# Designing a minibinder against a bacterial glutathione S-transferase

The target is a bacterial glutathione S-transferase, and the binder is a helical minibinder of 83 residues.

Target sequence: MTTADLTLYYAPRTRAFTALWLLEELGEDYVLESFDLSTGRHKQPDYLALNPMGKVPMVVDRGRAVPEIGAIAIYLADLYAEGGLAPGADDPKRPDYLRWIFFASAIIEPALGEKLFGWTPAPSSLAWGSFDEMVRVATDGVSQGDWLLGETFSAADILVGAGLRFGMMFGALPTDGPIADYVARCTSREAFKRALAIDEREGERFSPQASSEVEAGEDDGGNS

Starting binder: SIKERLAAALRSLAFAQFMIEAGSYRDLLEALEGDLDSLIAAAERALADDSGDSELVRQNKERLRKELEEARAERERERERER

Folding the sequences together gives this model.
Amino acid sequence: MTTADLTLYYAPRTRAFTALWLLEELGEDYVLESFDLSTGRHKQPDYLALNPMGKVPMVVDRGRAVPEIGAIAIYLADLYAEGGLAPGADDPKRPDYLRWIFFASAIIEPALGEKLFGWTPAPSSLAWGSFDEMVRVATDGVSQGDWLLGETFSAADILVGAGLRFGMMFGALPTDGPIADYVARCTSREAFKRALAIDEREGERFSPQASSEVEAGEDDGGNS
Amino acid sequence: SIKERLAAALRSLAFAQFMIEAGSYRDLLEALEGDLDSLIAAAERALADDSGDSELVRQNKERLRKELEEARAERERERERER
């Protein structure tokens, strides 16, 4: 199997980081198709044919496009089981694993929007409940052990850990306490550090200063 | 406080930019470590160009304009008291 069989479509310094971290934890070879969002690559017809929402991240695995971070996590962790990121379908922890995967996208993200944008909709009308309920449930979940499912790290920790980290980055969540301790455990993982280094490298590659230097390049290597 | 409200509007705009993958949110986050004058300057820079803004970003910029106006008024009152 070649590295061309699994591709991550990625933009640095975005929510797509969760998928990059997932792939570094998974341990499978992959191709990083990284681009600057300002180019509009994700809105071009060929991209929209694969991901109609026109967003990053998306993976393409042996020609099968998988958009949506929750679907990506479930698909990759189940298919590439040697990575050890998912309990099997019959595992007693499987229901809670799936619940946490969906908690990240369906509860954490909209709850952060509620808090940061000042939304005041009636809680009984919303799937995520409230920001305060999200914080309470997340706090209980990350206080049960080192990881959401206990002693074993899973893709649920990648998705929930990334979402909580984003909440801390934007000041919606505190920098101390059980959530912060959990995020610190996540960011201490070697795969997280590798993903962060990749993200920083790719972000620098597309920065205005780096782009200017590339455009002004003096050496045309194709001059042959 | 005025600083806290302006900071909250800047955080909200930074998050909106992050959510739509605009890429400029980091400058706003860096400014949040500064004093009120730094926050005012960051708000002024963020509001200088609205070309290509999504509706979410436009809504957050409107909130930011309101808080910036209040912050400028308070800074001007502080300067008058110090004379």

The site on the target includes a hydrophobic surface formed by Leu112, Leu116, Phe117, Phe166 and Phe170, beside a polar stretch of Arg13, Thr14 and Arg15. All structures and binding effects described here come from computation, with nothing measured. Each variant is made from the current lead, the best design so far, which at first is the starting binder. Edited residues always belong to the binder.

1. What happens with methionine in place of Phe15, which lies against target Leu112, Leu116, Phe117 and Phe170, and isoleucine in place of Met19, which meets target Arg15 and Glu109? The variant is predicted to bind worse. The binder shifts, Met15 lacks the contact with target Phe117, and Ile19 lacks those with target Arg15. An aromatic ring may span the hydrophobic surface better, though either edit could be responsible.

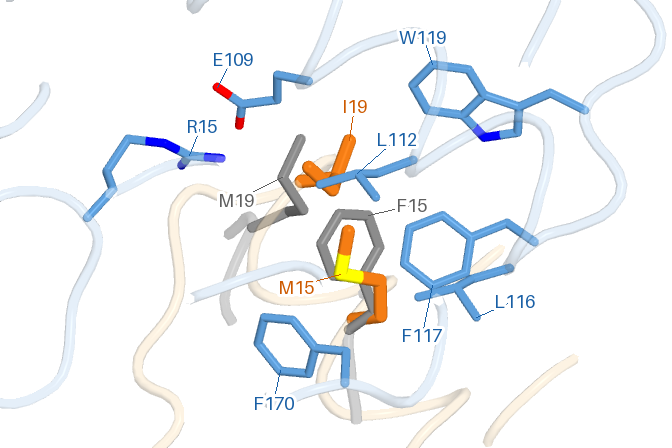
Methionine at 15 and isoleucine at 19, with old side chains gray, new ones orange, and target residues including Arg15, Phe117 and Phe170 blue. Throughout, dashed lines are the polar contacts of just the one model drawn; the discussion ignores those that don't recur across predictions.

2. Binder Arg11 touches target Gly171, while Tyr25 rests on target Phe170 and hydrogen-bonds to the backbone of target Arg13. What does asparagine in place of each do? The pair is predicted to weaken binding greatly. Asn11 touches target Phe170, but Asn25 makes no lasting contact. A short polar side chain at 25 probably leaves part of that ring uncovered, although the edit at 11 may contribute.

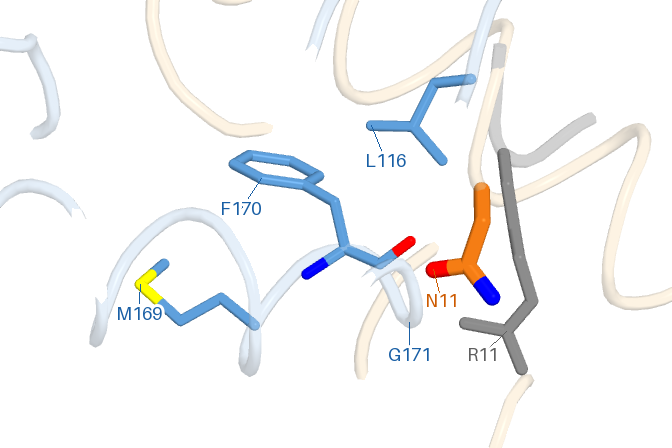
Asparagine in place of Arg11, near target Met169, Phe170 and Gly171.

3. How does the binder fare with leucine in place of Ala16, which touches target Phe117, and lysine in place of Arg26, which lies against target Arg13? The predicted effect is negative. Both new residues keep those partners, and lysine preserves the pairing of positive charges. In the binder's fourth helix, however, Leu56 and Asn60 lose target Phe117, and Arg63 loses its hydrogen bond to target Leu116. The bulkier leucine may crowd these neighbours away.

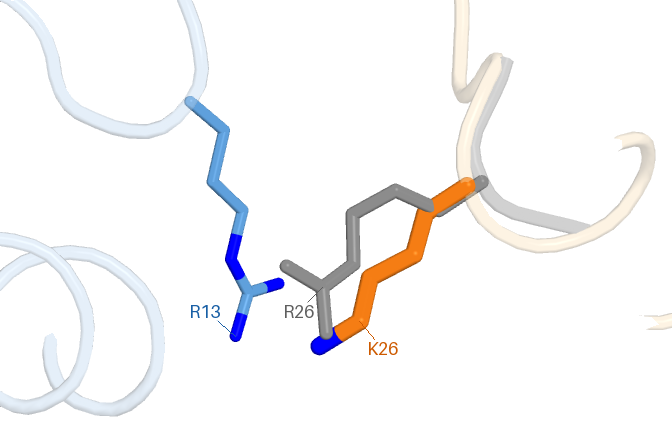
Lysine in place of Arg26, beside target Arg13.

4. What follows from asparagine in place of Arg26, next to target Arg13, and lysine in place of Asn60, which rests on target Phe117? Binding is predicted to weaken. Asn26 still touches target Arg13 without the charge repulsion, but Lys60 only grazes target Leu116. The binder moves, and its Phe15 and Ala16 both lose target Phe117, which may outweigh any electrostatic relief.

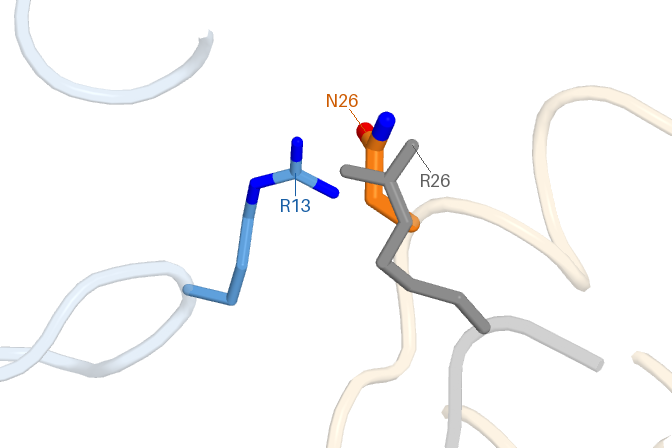
Asparagine in place of Arg26, beside target Arg13.

5. Binder Ala16 touches target Phe117, and Arg63 hydrogen-bonds to the backbone of target Leu116. What about leucine in place of Ala16 and valine in place of Arg63? This variant is predicted to bind worse. Leu16 stays on target Phe117, but binder Asn60 leaves it and Val63 has no stable partner. A valine side chain cannot donate a hydrogen bond, a plausible cost alongside crowding at 16.

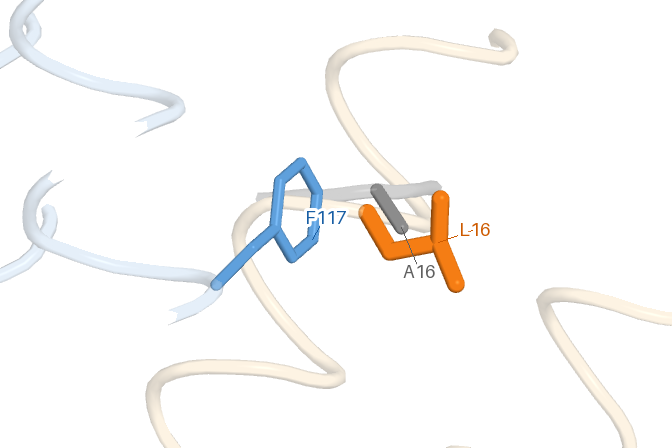
Leucine in place of Ala16, beside target Phe117.

6. What is the effect of valine in place of both Glu21, a loop residue touching target Thr14 and Leu37, and Leu29, a second-helix residue touching target Phe170? The predicted effect is strongly negative. The binder can no longer be placed reliably, so there are no contacts to explain the result. Valine is shorter than leucine and less suited to a helix, which might matter at 29.

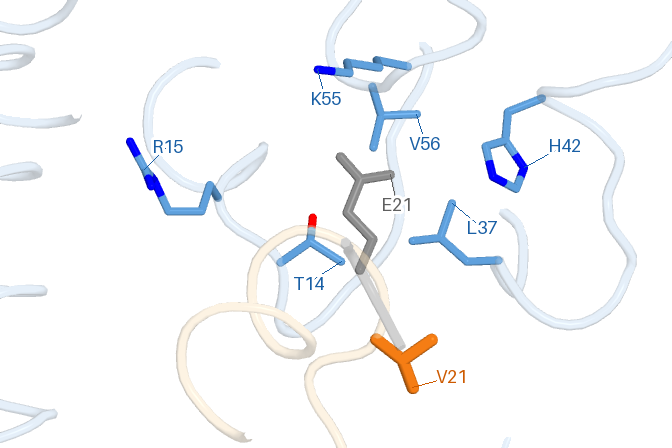
Valine in place of Glu21, with target residues including Thr14, Arg15 and Leu37.

7. Binder Leu29 and Asn60 touch target Phe170 and Phe117, respectively. How do phenylalanine in place of Leu29 and serine in place of Asn60 compare? They are predicted to weaken binding. Phe29 retains the contact with target Phe170, whereas Ser60 only brushes target Phe117. Serine may be too short, and the larger ring at 29 finds no additional partner to compensate.

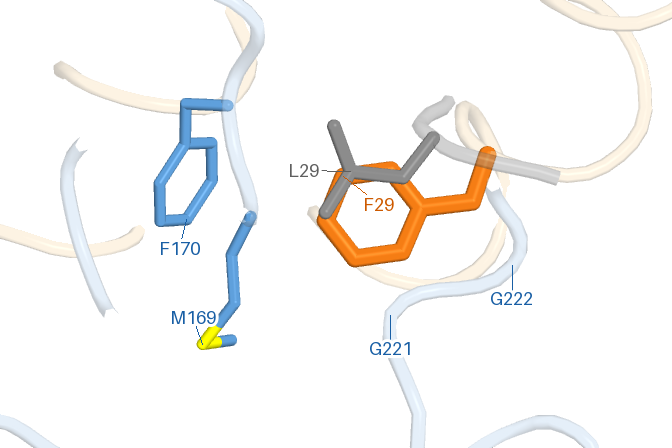
Phenylalanine in place of Leu29, near target Met169 and Phe170.

8. What comes of asparagine in place of Glu21, which touches target Thr14 and Leu37, and tryptophan in place of Arg26, which touches target Arg13? The variant is predicted to bind worse. Trp26 reaches target Met169 as well as Arg13, but Asn21 keeps only target Leu37, and binder Met19 no longer packs against target Arg15. The losses along the binder's loop may cost more than the tryptophan adds.

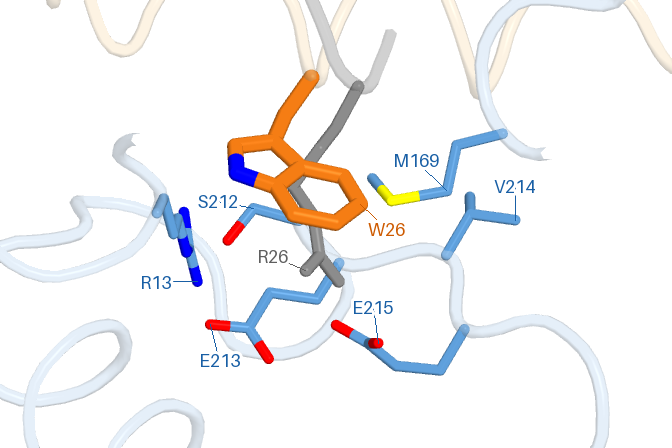
Tryptophan in place of Arg26, with target residues including Arg13 and Met169.

9. Binder Phe15 spans the hydrophobic surface and shares target Phe170 with binder Leu29. What happens with tryptophan in place of Phe15 and aspartate in place of Leu29? Binding is predicted to weaken sharply, and no dependable arrangement of the complex emerges. Tryptophan may be too large for the space, and burying aspartate against an aromatic face is generally costly. Either could account for the result.

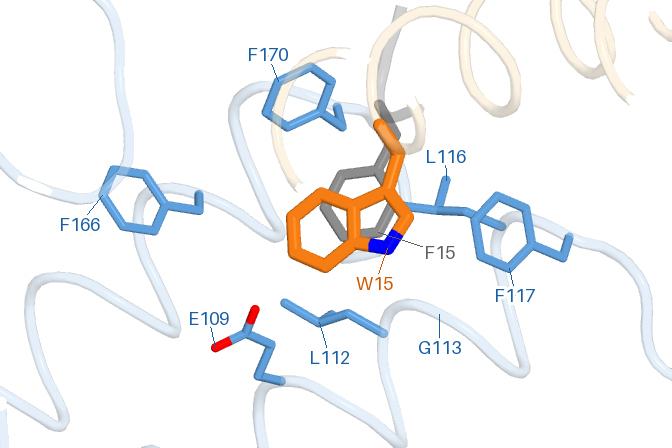
Tryptophan in place of Phe15, with target residues including Leu112, Leu116, Phe117 and Phe170.

10. In the binder's loop, Phe18 sits among target Thr14, Arg15, Phe166 and Phe170, while binder Arg63 bonds to the backbone of target Leu116. What do glutamine in place of Phe18 and leucine in place of Arg63 do? The variant is predicted to bind far worse, and its position on the target is uncertain. Giving up aromatic packing at 18 is a likely cause, but leucine also lacks arginine's hydrogen-bonding group.

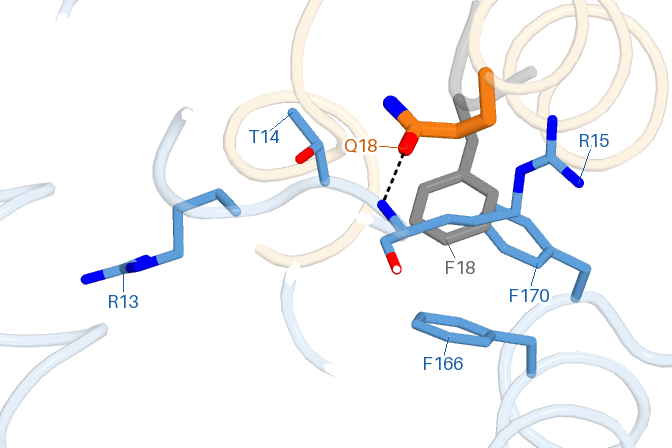
Glutamine in place of Phe18, with target residues including Arg15, Phe166 and Phe170.

11. How does the binder respond to lysine in place of Ala16, beside target Phe117, and aspartate in place of Phe18, beside target Phe166 and Phe170? The predicted effect is again strongly negative, with no trustworthy model of the contacts. Both edits put charges where nonpolar side chains meet aromatic rings, and the cost of stripping water from those charges probably goes unrepaid.

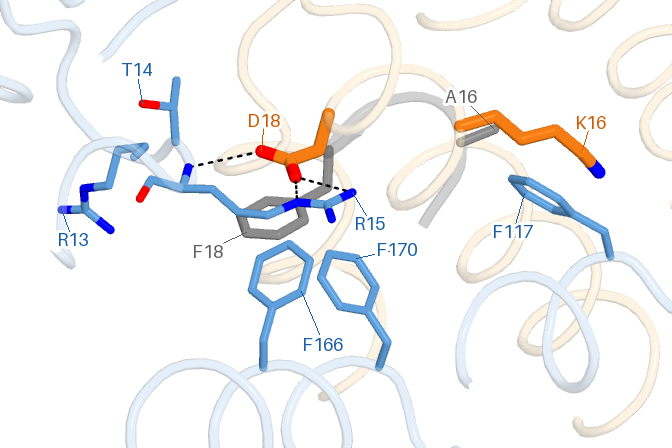
Aspartate at 18 and lysine at 16, with target residues including Arg15, Phe117, Phe166 and Phe170.

12. What results from aspartate in place of Met19, which meets target Arg15 and Glu109, and valine in place of Ile20, which has no lasting target contact? The pair is predicted to strengthen binding, and this variant becomes the current lead. Asp19 forms a salt bridge with target Arg15 and hydrogen-bonds to its backbone, and binder Phe15 now touches that arginine too. Val20 only skims target Leu37, so the charge pairing is the likelier explanation, though the edits are not tested separately.

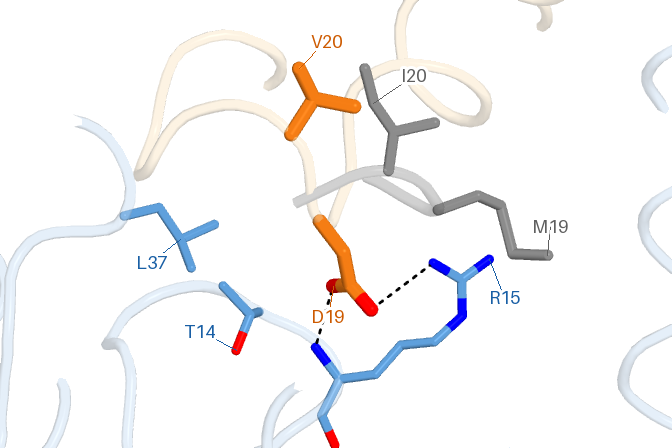
Aspartate at 19 and valine at 20 near target Thr14, Arg15 and Leu37, with the old binder laid onto the new pose.

13. What about tyrosine in place of Asp19, the partner of target Arg15, and tryptophan in place of Leu56, which touches target Phe117? This variant is predicted to bind far worse than the current lead. The binder shifts, and Trp56 touches target Trp119 as well as Phe117. Tyr19 meets target Glu109 and bonds to target Arg15 through its own backbone, but the salt bridge is gone. Added aromatic contact seems a poor exchange for it.

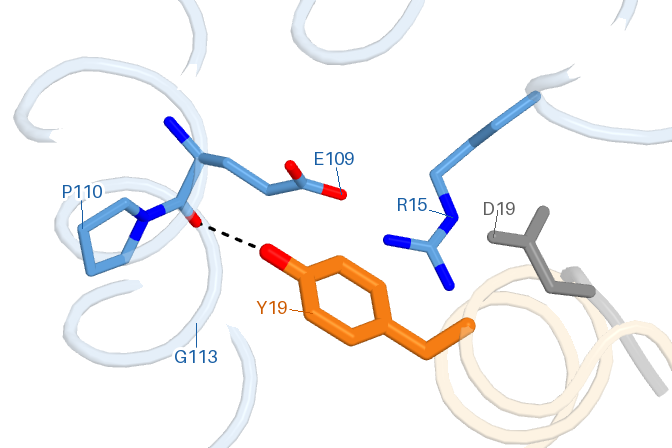
Tyrosine in place of Asp19 near target Arg15 and Glu109, with the old binder laid onto the new pose.

14. Binder Ala16 still touches target Phe117, and Phe18 still lies against target Phe166 and Phe170. What follows from lysine in place of Ala16 and tyrosine in place of Phe18? These edits are predicted to weaken binding greatly, leaving the binder without a reliable placement. Keeping a ring at 18 is insufficient here. Its hydroxyl may fit poorly, or Lys16, shared with variant 11, may be damaging by itself.

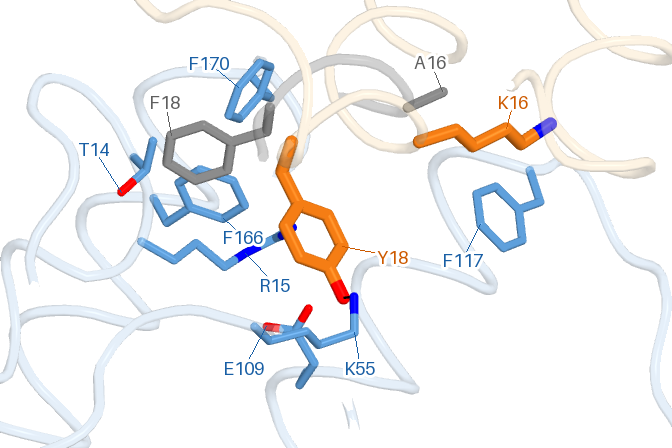
Tyrosine at 18 and lysine at 16, with target residues including Arg15, Phe117, Phe166 and Phe170.

15. What is the effect of glycine in place of Glu21, now only grazing target Leu37, and arginine in place of Tyr25, which contacts target Arg13 and Phe170? The predicted effect is negative and large. Gly21 makes only faint contacts and Arg25 no lasting ones. Binder Asp19 loses its hydrogen bond to the target backbone, and binder Arg26 and Leu29 lose their packing. Target Arg13 may repel the new arginine, while glycine may loosen the loop.

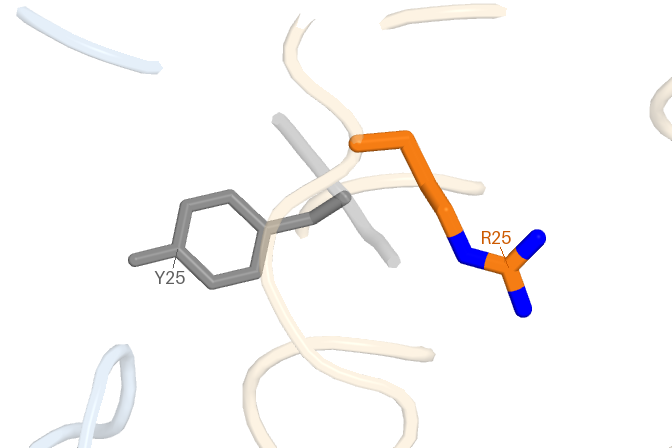
Arginine in place of Tyr25, with the old binder laid onto the new pose and no target residue close enough to draw.

16. Binder Glu21 lightly touches target Leu37, and Tyr25 meets target Phe170 while bonding to the backbone of target Arg13. How do aspartate in place of Glu21 and methionine in place of Tyr25 fare? The variant is predicted to bind better and becomes the current lead. Asp21 has no stable target contact, and Met25 keeps only target Phe170. However, the backbone of binder Phe18 gains a hydrogen bond to target Arg15, and binder Asp19 reaches target Thr14. Flexible methionine may cover the ring while letting the loop settle, possibly helped by Asp21.

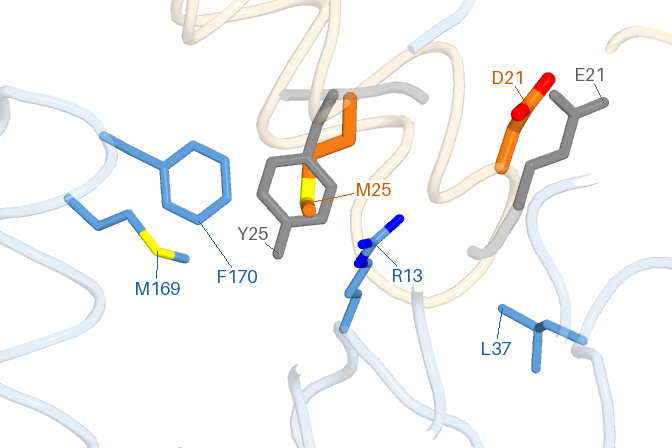
Methionine at 25 and aspartate at 21, with target Arg13, Leu37, Met169 and Phe170.

17. What happens with methionine in place of Asp19, which engages target Thr14 and Arg15, and tyrosine in place of Met25, which touches target Phe170? Restoring these starting residues is predicted to weaken binding. Tyr25 regains its hydrogen bond to target Arg13 and Met19 touches target Glu109, but target Arg15 loses both the salt bridge and its bond to binder Phe18. This suggests that the interactions around target Arg15 are worth more than those recovered.

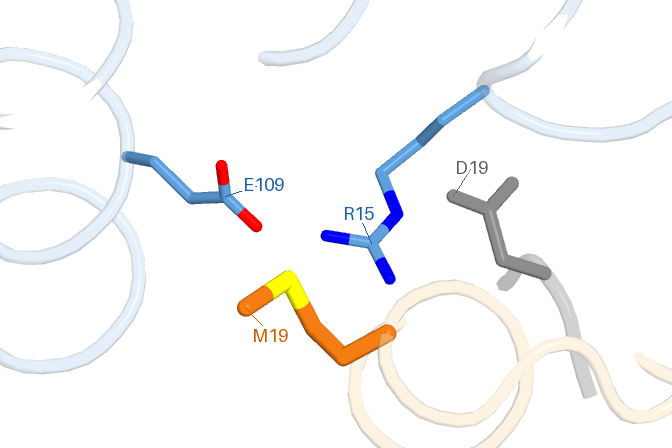
Methionine in place of Asp19 near target Arg15 and Glu109, with the old binder laid onto the new pose.

The best design overall is variant 16, which carries Asp19, Val20, Asp21 and Met25 and is predicted to bind far better than the starting binder.

Final binder: SIKERLAAALRSLAFAQFDVDAGSMRDLLEALEGDLDSLIAAAERALADDSGDSELVRQNKERLRKELEEARAERERERERER

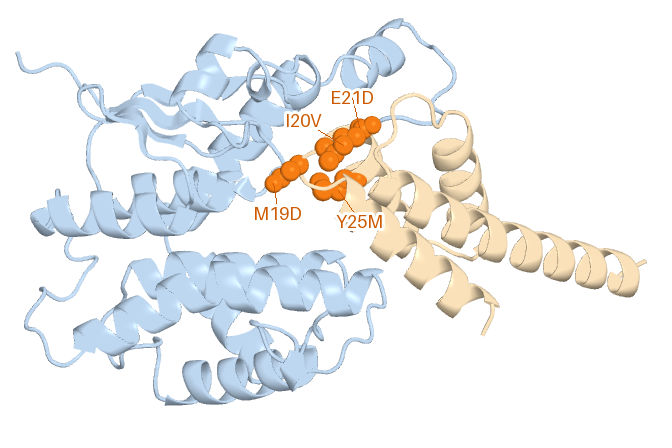
The final complex, with the target pale blue, the binder pale orange and the side chains that differ from the start as orange spheres.

The predictions favor a binder that covers the target's hydrophobic surface and offers an acidic partner to target Arg15. Binder Phe15 and Phe18 supply the central aromatic packing, and Asp19 supplies the salt bridge. Around them, nonpolar Ala14, Met25 and Leu29 lie against target Phe170, while small Ala16 joins Leu56 and Asn60 at target Phe117. Binder Ser12 and Arg63 provide hydrogen bonds to the backbone of target Leu116.

Because the edits come in pairs, preferences at single positions remain inferences. With that limit, the predictions argue against replacing either central phenylalanine, enlarging Ala16, giving up the charge at 19 or the hydrogen bond at 63, and placing charged or short polar side chains at 18, 25 or 29, where the binder faces the target's aromatic rings.